Scientist: The target is a restriction endonuclease type IV Mrr domain-containing protein from Methanomicrobia.

Target sequence: MNFEHALVRAFNRFFEEAGVHAVAFRLKQSRFAPQVMDVLVDSRFPEYYLAVECKSLDARKAGCLYFRQHFSVASGEHQLDREDRFVQASGRSGLLAVELRWGGGRTKEAHMLPWTAVMDAYRSGQAGLTMEGIVSYPALGRQAGQYLISHELISRLHSIRPPDPQEEIEPDGADADW

Starting minibinder: MDVEKMSYEELMELLKSKINKRYSENNAEALIRLLSRLPKKKDLIKFRRIMAKGRKTAREAIRILIKMIRAQ

Predicted complex (target, then binder):
């Protein structure tokens, strides 16, 4: 199952189980009706009115999700610029979902990044999102090989404070008593 | 504490405890997830030894774990 399908399943299972009035669905790309985002979530509740871009990355090799390499350019426009226009015009909250594939018998994992964090990195001229950065954003749960969405995850994603992987070590932990 | 005599599970819980004491909730969560991908006790001992050499930021510790995971 590809990542986009797995994500739609995870959202809709969560909505059914938690009684949330929302629906997730995929847009299929065609040359006559260009797709703008991989997964949409429709809801009258703003916290579930979402647009999600999906990337699946080989974590064994990739040091970064590169804006030049891992995103397309169409008609001279970068994918993120086109998608940001859709996010702004639609009123949806944007997300980037990144699946990390560690290979072999090891479990895949996925992280959700707020769209504002992605666009800030992109517009500031960073080459991409580092692996260290990606793994510091909230992870989806996993159960029986399926991704899990929760109220906690959604609430964390609407917070404006990104994780800080370079924060200082707490004073109580300052001793290197490992 | 003699980590050589600990089981993998005992050592894992010790390292998780140390991570939770030293780092913020979000960074500790990330570190523990990555640490849990190391399959062997010897890898946990190696990580502990590297961390004991000096203070590491969360970003430095994450980078160490990613490198160790890739070496599997």
């Amino acid at each position: 199952m590809n990542f986009e399908h797995a994500l739609v399943r995870a959202f809709n299972r969560f909505f059914e189980e938690a009684g949330v009035h929302a629906v997730a669905f995929r847009l299929k790309q065609s040359r006559f009706a260009p797709q703008v985002m991989d997964v949409l979530v429709d809801s009258r509740f703003p916290e579930y009115y979402l647009a999600v871009e999906c990337k699946s990355l080989d974590a064994r090799k990739a040091g970064c999700l590169y804006f030049r390499q891992h995103f397309s350019v169409a008609s001279g426009e970068h994918q993120l610029d086109r998608e940001d226009r859709f996010v702004q015009a639609s009123g949806r909250s944007g997300l980037l979902a990144v699946e990390l594939r560690w290979g072999g018998g090891r479990t895949k994992e996925a992280h959700m990044l707020p769209w504002t964090a992605v666009m800030d990195a992109y517009r500031s001229g960073q080459a991409g999102l580092t692996m260290e950065g990606i793994v510091s954003y909230p992870a989806l749960g996993r159960q029986a090989g399926q991704y899990l969405i929760s109220h906690e995850l959604i609430s964390r994603l609407h917070s404006i404070r990104p994780p800080d992987p370079q924060e200082e070590i707490e004073p109580d932990g300052a001793d290197a008593d490992w | 504490m003699d980590v050589e005599k600990m089981s993998y599970e005992e050592l894992m819980e010790l390292l998780k405890s140390k991570i939770n004491k030293r780092y913020s909730e979000n960074n500790a969560e990330a570190l523990i997830r990555l640490l849990s991908r190391l399959p062997k006790k010897k890898d946990l001992i190696k990580f502990r030894r590297i961390m004991a050499k000096g203070r590491k930021t969360a970003r430095e510790a994450i980078r160490i774990l990613i490198k160790m995971i890739r070496a599997q």

Colleague: All structures and changes in binding here are predictions, not measurements.

Scientist: Binder I62, in helix 4, rests against target E132 and V135. What does I62R do?

Colleague: It is predicted to diminish binding greatly, and no reliable bound arrangement emerges. A long, charged side chain probably fits poorly against the nonpolar V135, even with the acidic E132 nearby.

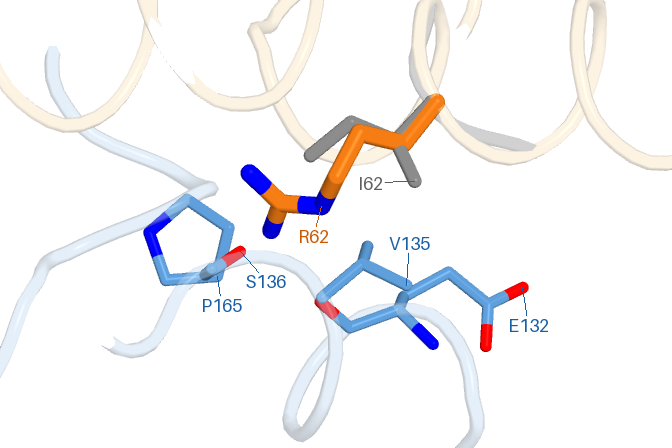
I62R near target E132 and V135, with the old side chain gray, the new one orange and target residues blue. The close-ups each come from a single predicted structure, whose polar contacts are dashed; the text goes by what most predictions agree on, which may be fewer bonds.

Scientist: Binder A52, in helix 3, only grazes target W178. How about A52W?

Colleague: Predicted binding is essentially unchanged, so the start remains the running best. The tryptophan lies against W178 and forms a backbone-to-backbone hydrogen bond with target D175, but binder A58 and R59 lose contact with target P165. The gains and losses may cancel.

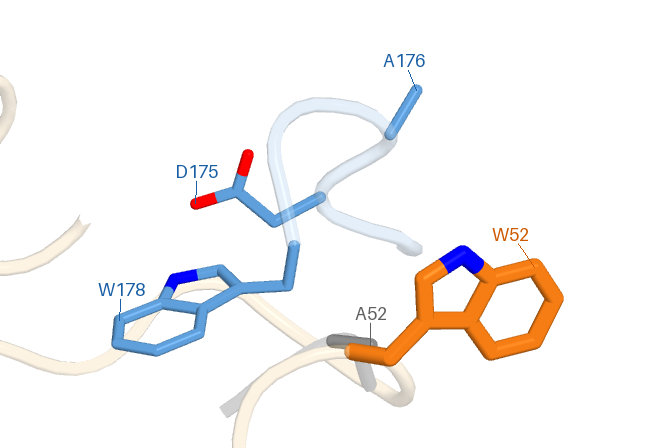
A52W beside target D175 and W178.

Scientist: In helix 4, binder R70 hydrogen-bonds to the backbone of target A59 and A62 and leans on target R60. What happens with R70W?

Colleague: This mutant is predicted to diminish binding sharply. It has no dependable placement on the target, perhaps because the rigid ring cannot fit against that loop and reproduce the hydrogen bonds.

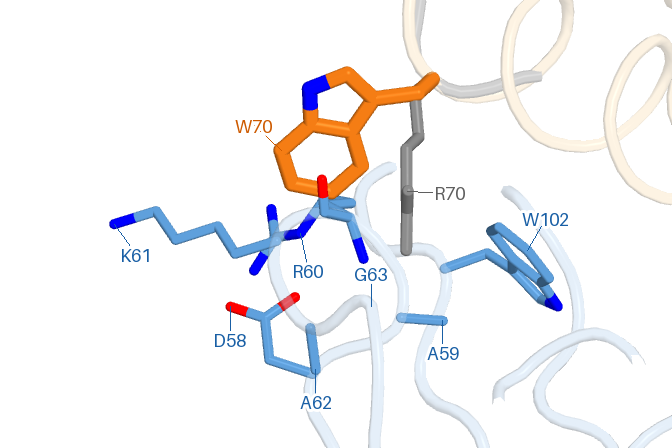
R70W beside target A59, R60 and A62.

Scientist: Back at binder I62, against target E132 and V135, what about I62L?

Colleague: That is predicted to boost binding greatly, and it becomes the running best. Leucine touches the same two residues, while binder R63 stops pressing against E132. The contacts don't explain the gain, though leucine's different branching may fit better, and it generally favors helices more than isoleucine does.

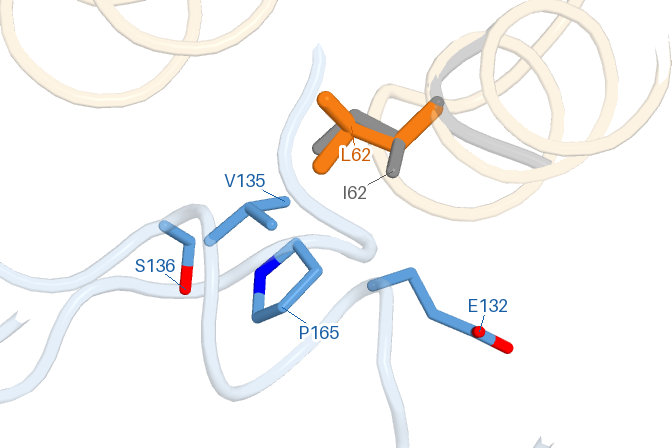
I62L next to target E132 and V135.

Scientist: Binder I66, a helical turn along, now touches target W102, M131 and E132. What does adding I66F do?

Colleague: It is predicted to diminish binding substantially. The ring keeps those partners and also reaches target V135, but contacts shift elsewhere. Although some new ones form, binder N26 loses its hydrogen bond to target R156, and binder R33 and R37 lose their packing against target A139 and W102, respectively. The extra bulk may displace helix 2.

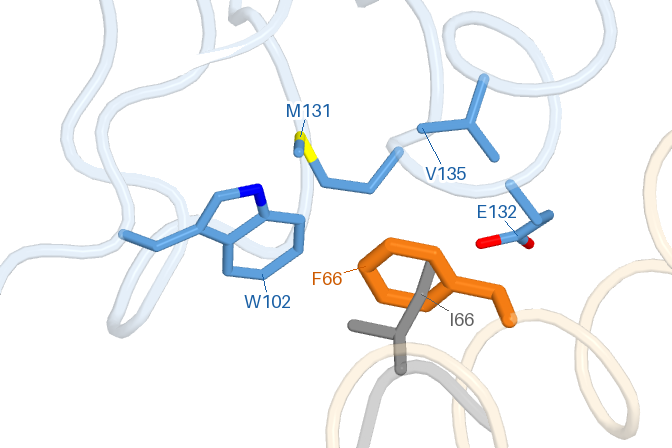
I66F among target W102, M131, E132 and V135.

Scientist: In helix 2, binder L34 sits against target V135. How does L34G fare?

Colleague: The substitution is predicted to diminish binding severely, leaving no convincing complex. Glycine removes the nonpolar side chain and may also loosen the helix.

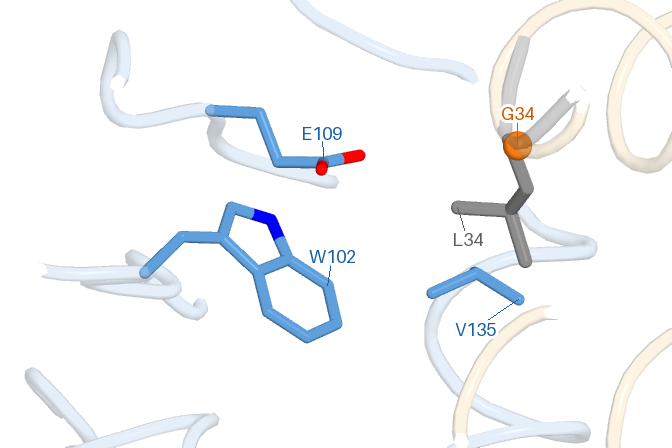
L34G near target W102, E109 and V135.

Scientist: Binder R70 still contacts target A59, R60 and A62. What does R70W do with I62L in place?

Colleague: Again it is predicted to diminish binding greatly, with no trustworthy pose. The same result in both backgrounds suggests a local mismatch between tryptophan and this loop.

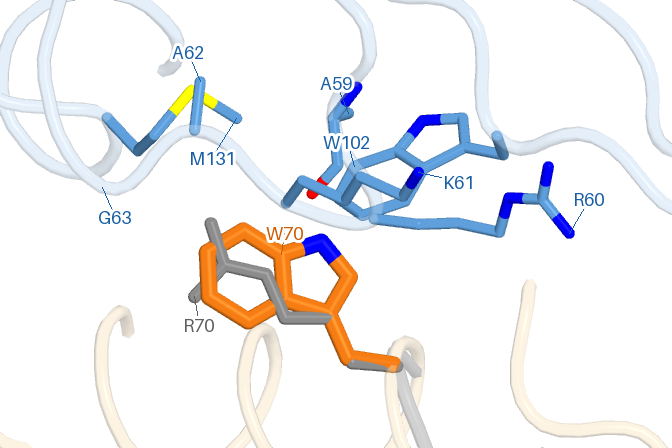
R70W with target A59, R60, A62 and M131.

Scientist: And R70Q, facing that same target loop?

Colleague: Glutamine is predicted to boost binding, making I62L/R70Q the running best. It preserves the hydrogen bonds to the backbone of target A59 and A62 and still lies against target R60. A neutral amide plausibly supplies those bonds without putting a positive charge beside target R60 and K61.

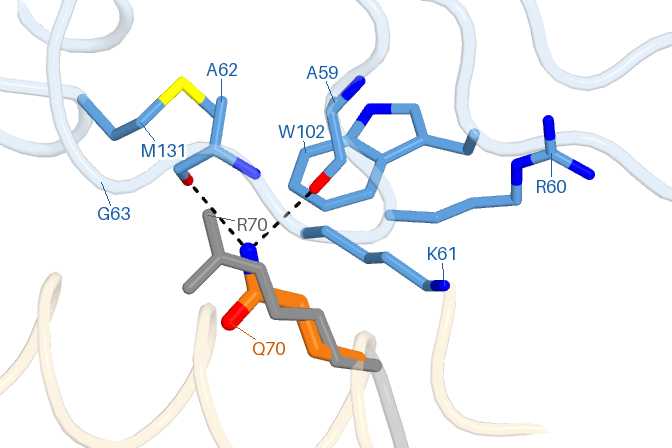
R70Q beside target A59, R60, K61 and A62.

Scientist: Returning to binder L34 and its contact with target V135, what comes of L34F?

Colleague: It is predicted to diminish binding by a wide margin. Phenylalanine touches target W102 as well as V135, but binder R33 comes off target A139, and binder R37 loses its hydrogen bond to the backbone of target T107. Together with the glycine result, this suggests a space suited to leucine's size.

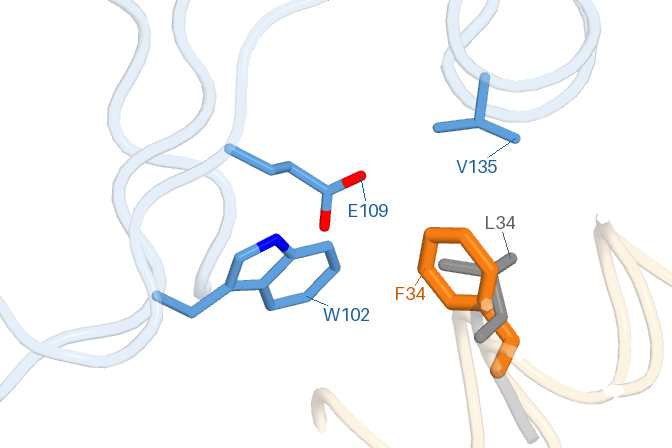
L34F near target W102 and V135.

Scientist: Binder L62 lies against target E132 and V135. What about L62S?

Colleague: Serine is predicted to diminish binding strongly, and the binder's placement becomes uncertain. It is probably too small and polar to cover V135 as leucine or isoleucine can.

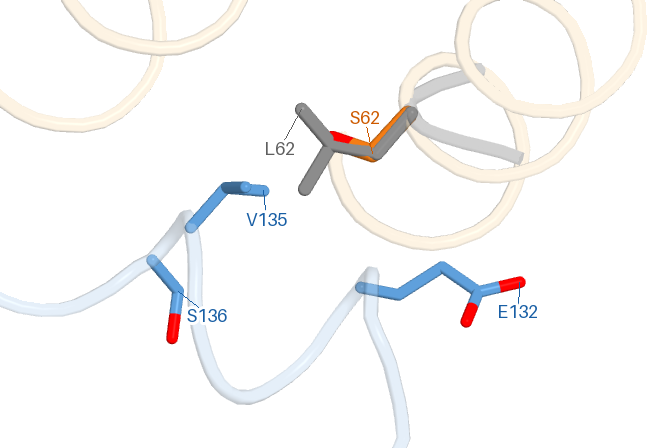
L62S next to target E132, V135 and S136.

Scientist: How about I66K, where the binder's isoleucine meets target W102, M131 and E132?

Colleague: That mutant is predicted to diminish binding steeply, with no well-defined complex. Burying a charge against W102 and M131 likely costs more than any attraction to E132 repays.

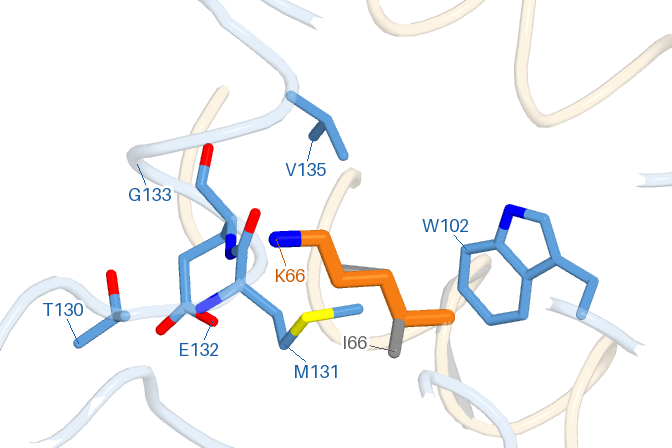
I66K among target W102, M131 and E132.

Scientist: Binder R37, in helix 2, rests on target W102, hydrogen-bonds to the backbone of target T107 and forms a salt bridge with target E109. What does R37E do?

Colleague: Reversing the charge is predicted to diminish binding greatly. Glutamate makes no lasting contact with the target, presumably because E109 repels it and it cannot donate the hydrogen bond.

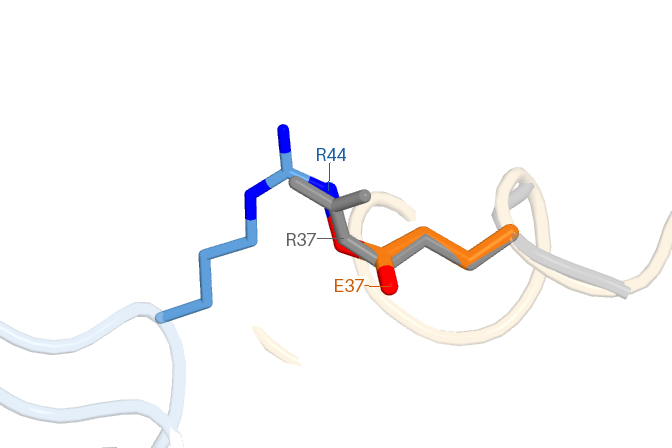
R37E shown with target R44.

Scientist: And R37Y, in place of the same arginine against target W102, T107 and E109?

Colleague: It too is predicted to diminish binding greatly. Tyrosine touches target W102 and R106 and hydrogen-bonds to the T107 backbone and E109, but the salt bridge is gone. Binder R33 and L34 also lose their packing against target A139 and V135, respectively. Both mutants suggest that arginine's charge and shape matter here.

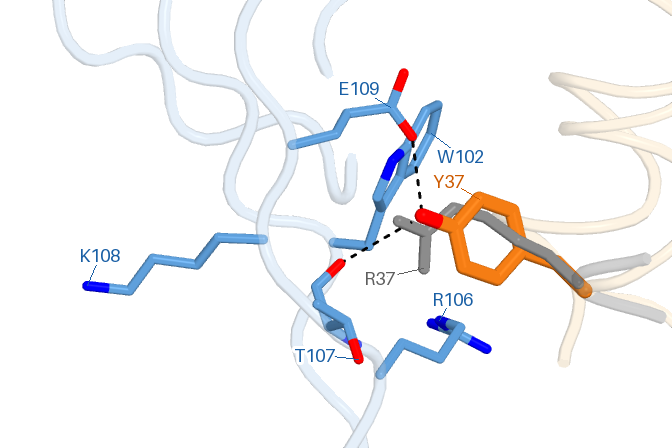
R37Y among target W102, R106, T107 and E109.

Scientist: Binder L38 lies in a loop and has no persistent target contact. What happens with L38H?

Colleague: It is predicted to boost binding, so the running best becomes L38H/I62L/R70Q. Histidine has no stable target partner either, although binder Q70 now touches target K61. The effect may be indirect, and the contacts leave its cause unclear.

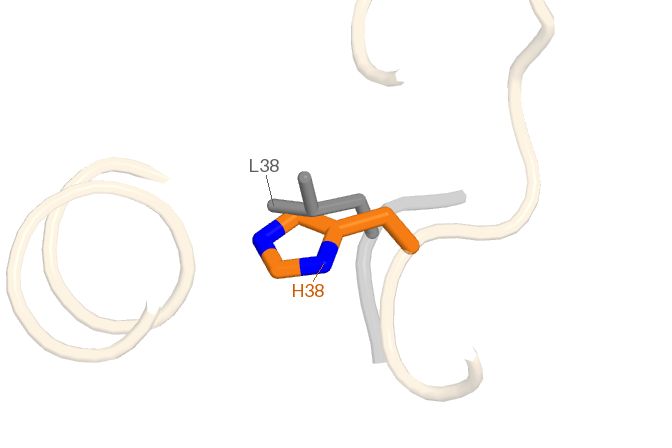
L38H, with no target residue near enough to show.

Scientist: In helix 2, binder R33 hydrogen-bonds to the backbone of target V135 and lies against target A139. How does R33F fare?

Colleague: Phenylalanine is predicted to diminish binding sharply, and no credible bound pose results. The ring cannot donate that hydrogen bond and may be too rigid for the space.

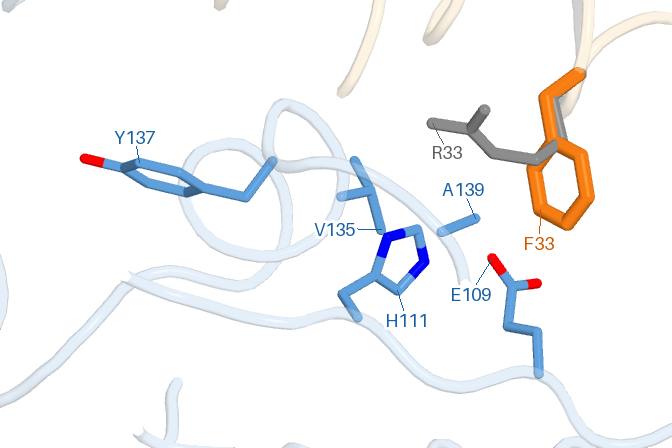
R33F near target V135, Y137 and A139.

Scientist: Binder I69, in helix 4, touches target W102, and its backbone hydrogen-bonds to target R106. What about I69Y?

Colleague: The substitution is predicted to diminish binding severely. Tyrosine keeps both contacts and also leans on R106, but binder N26 loses its hydrogen bond to target R156, and binder L34 and R37 no longer nestle against target V135 and W102, respectively. As with I66F, a larger ring may push helix 2 out of position.

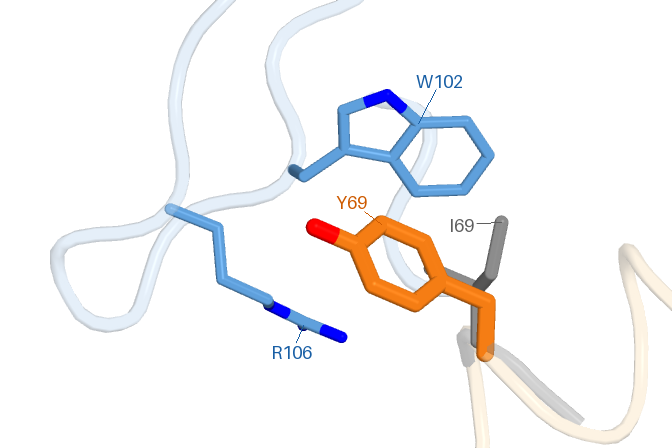
I69Y beside target W102 and R106.

Scientist: Which design is best overall?

Colleague: L38H/I62L/R70Q, which is predicted to boost binding greatly over the start.

Its sequence is: MDVEKMSYEELMELLKSKINKRYSENNAEALIRLLSRHPKKKDLIKFRRIMAKGRKTAREALRILIKMIQAQ

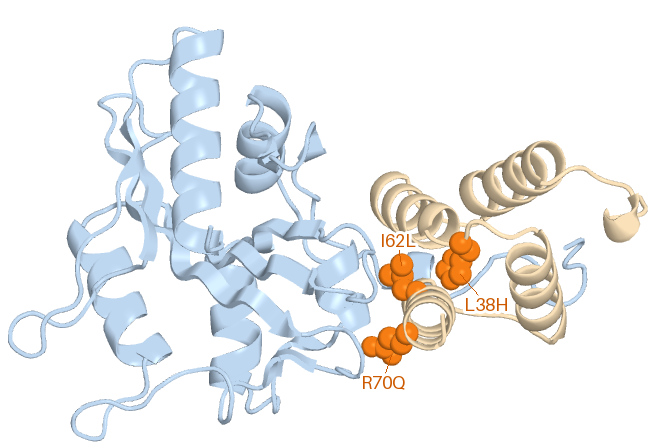
The final complex, with the target pale blue, the binder pale orange and the side chains changed by L38H/I62L/R70Q as orange spheres.

Scientist: So what does this target want from a binder?

Colleague: The predictions favor medium-sized aliphatic side chains over the patch formed by target W102, M131 and V135: leucine at binder positions 34 and 62, and isoleucine at 66 and 69. Around that patch, they favor binder R37 to pair with target E109, binder R33 to reach the backbone of target V135, and a neutral hydrogen-bonding side chain, binder Q70, at the loop containing target R60. Histidine is favored at binder position 38, for uncertain reasons. Binder L15, K18, R22, R48 and M51 also gather around target W178, though no mutant tests their importance.

The predictions argue against charged or very small residues on the nonpolar patch, against reversing the charge of binder R37, and against aromatic rings at binder positions 33, 34, 37, 66, 69 and 70. A larger side chain can add contacts of its own while costing the interface others elsewhere.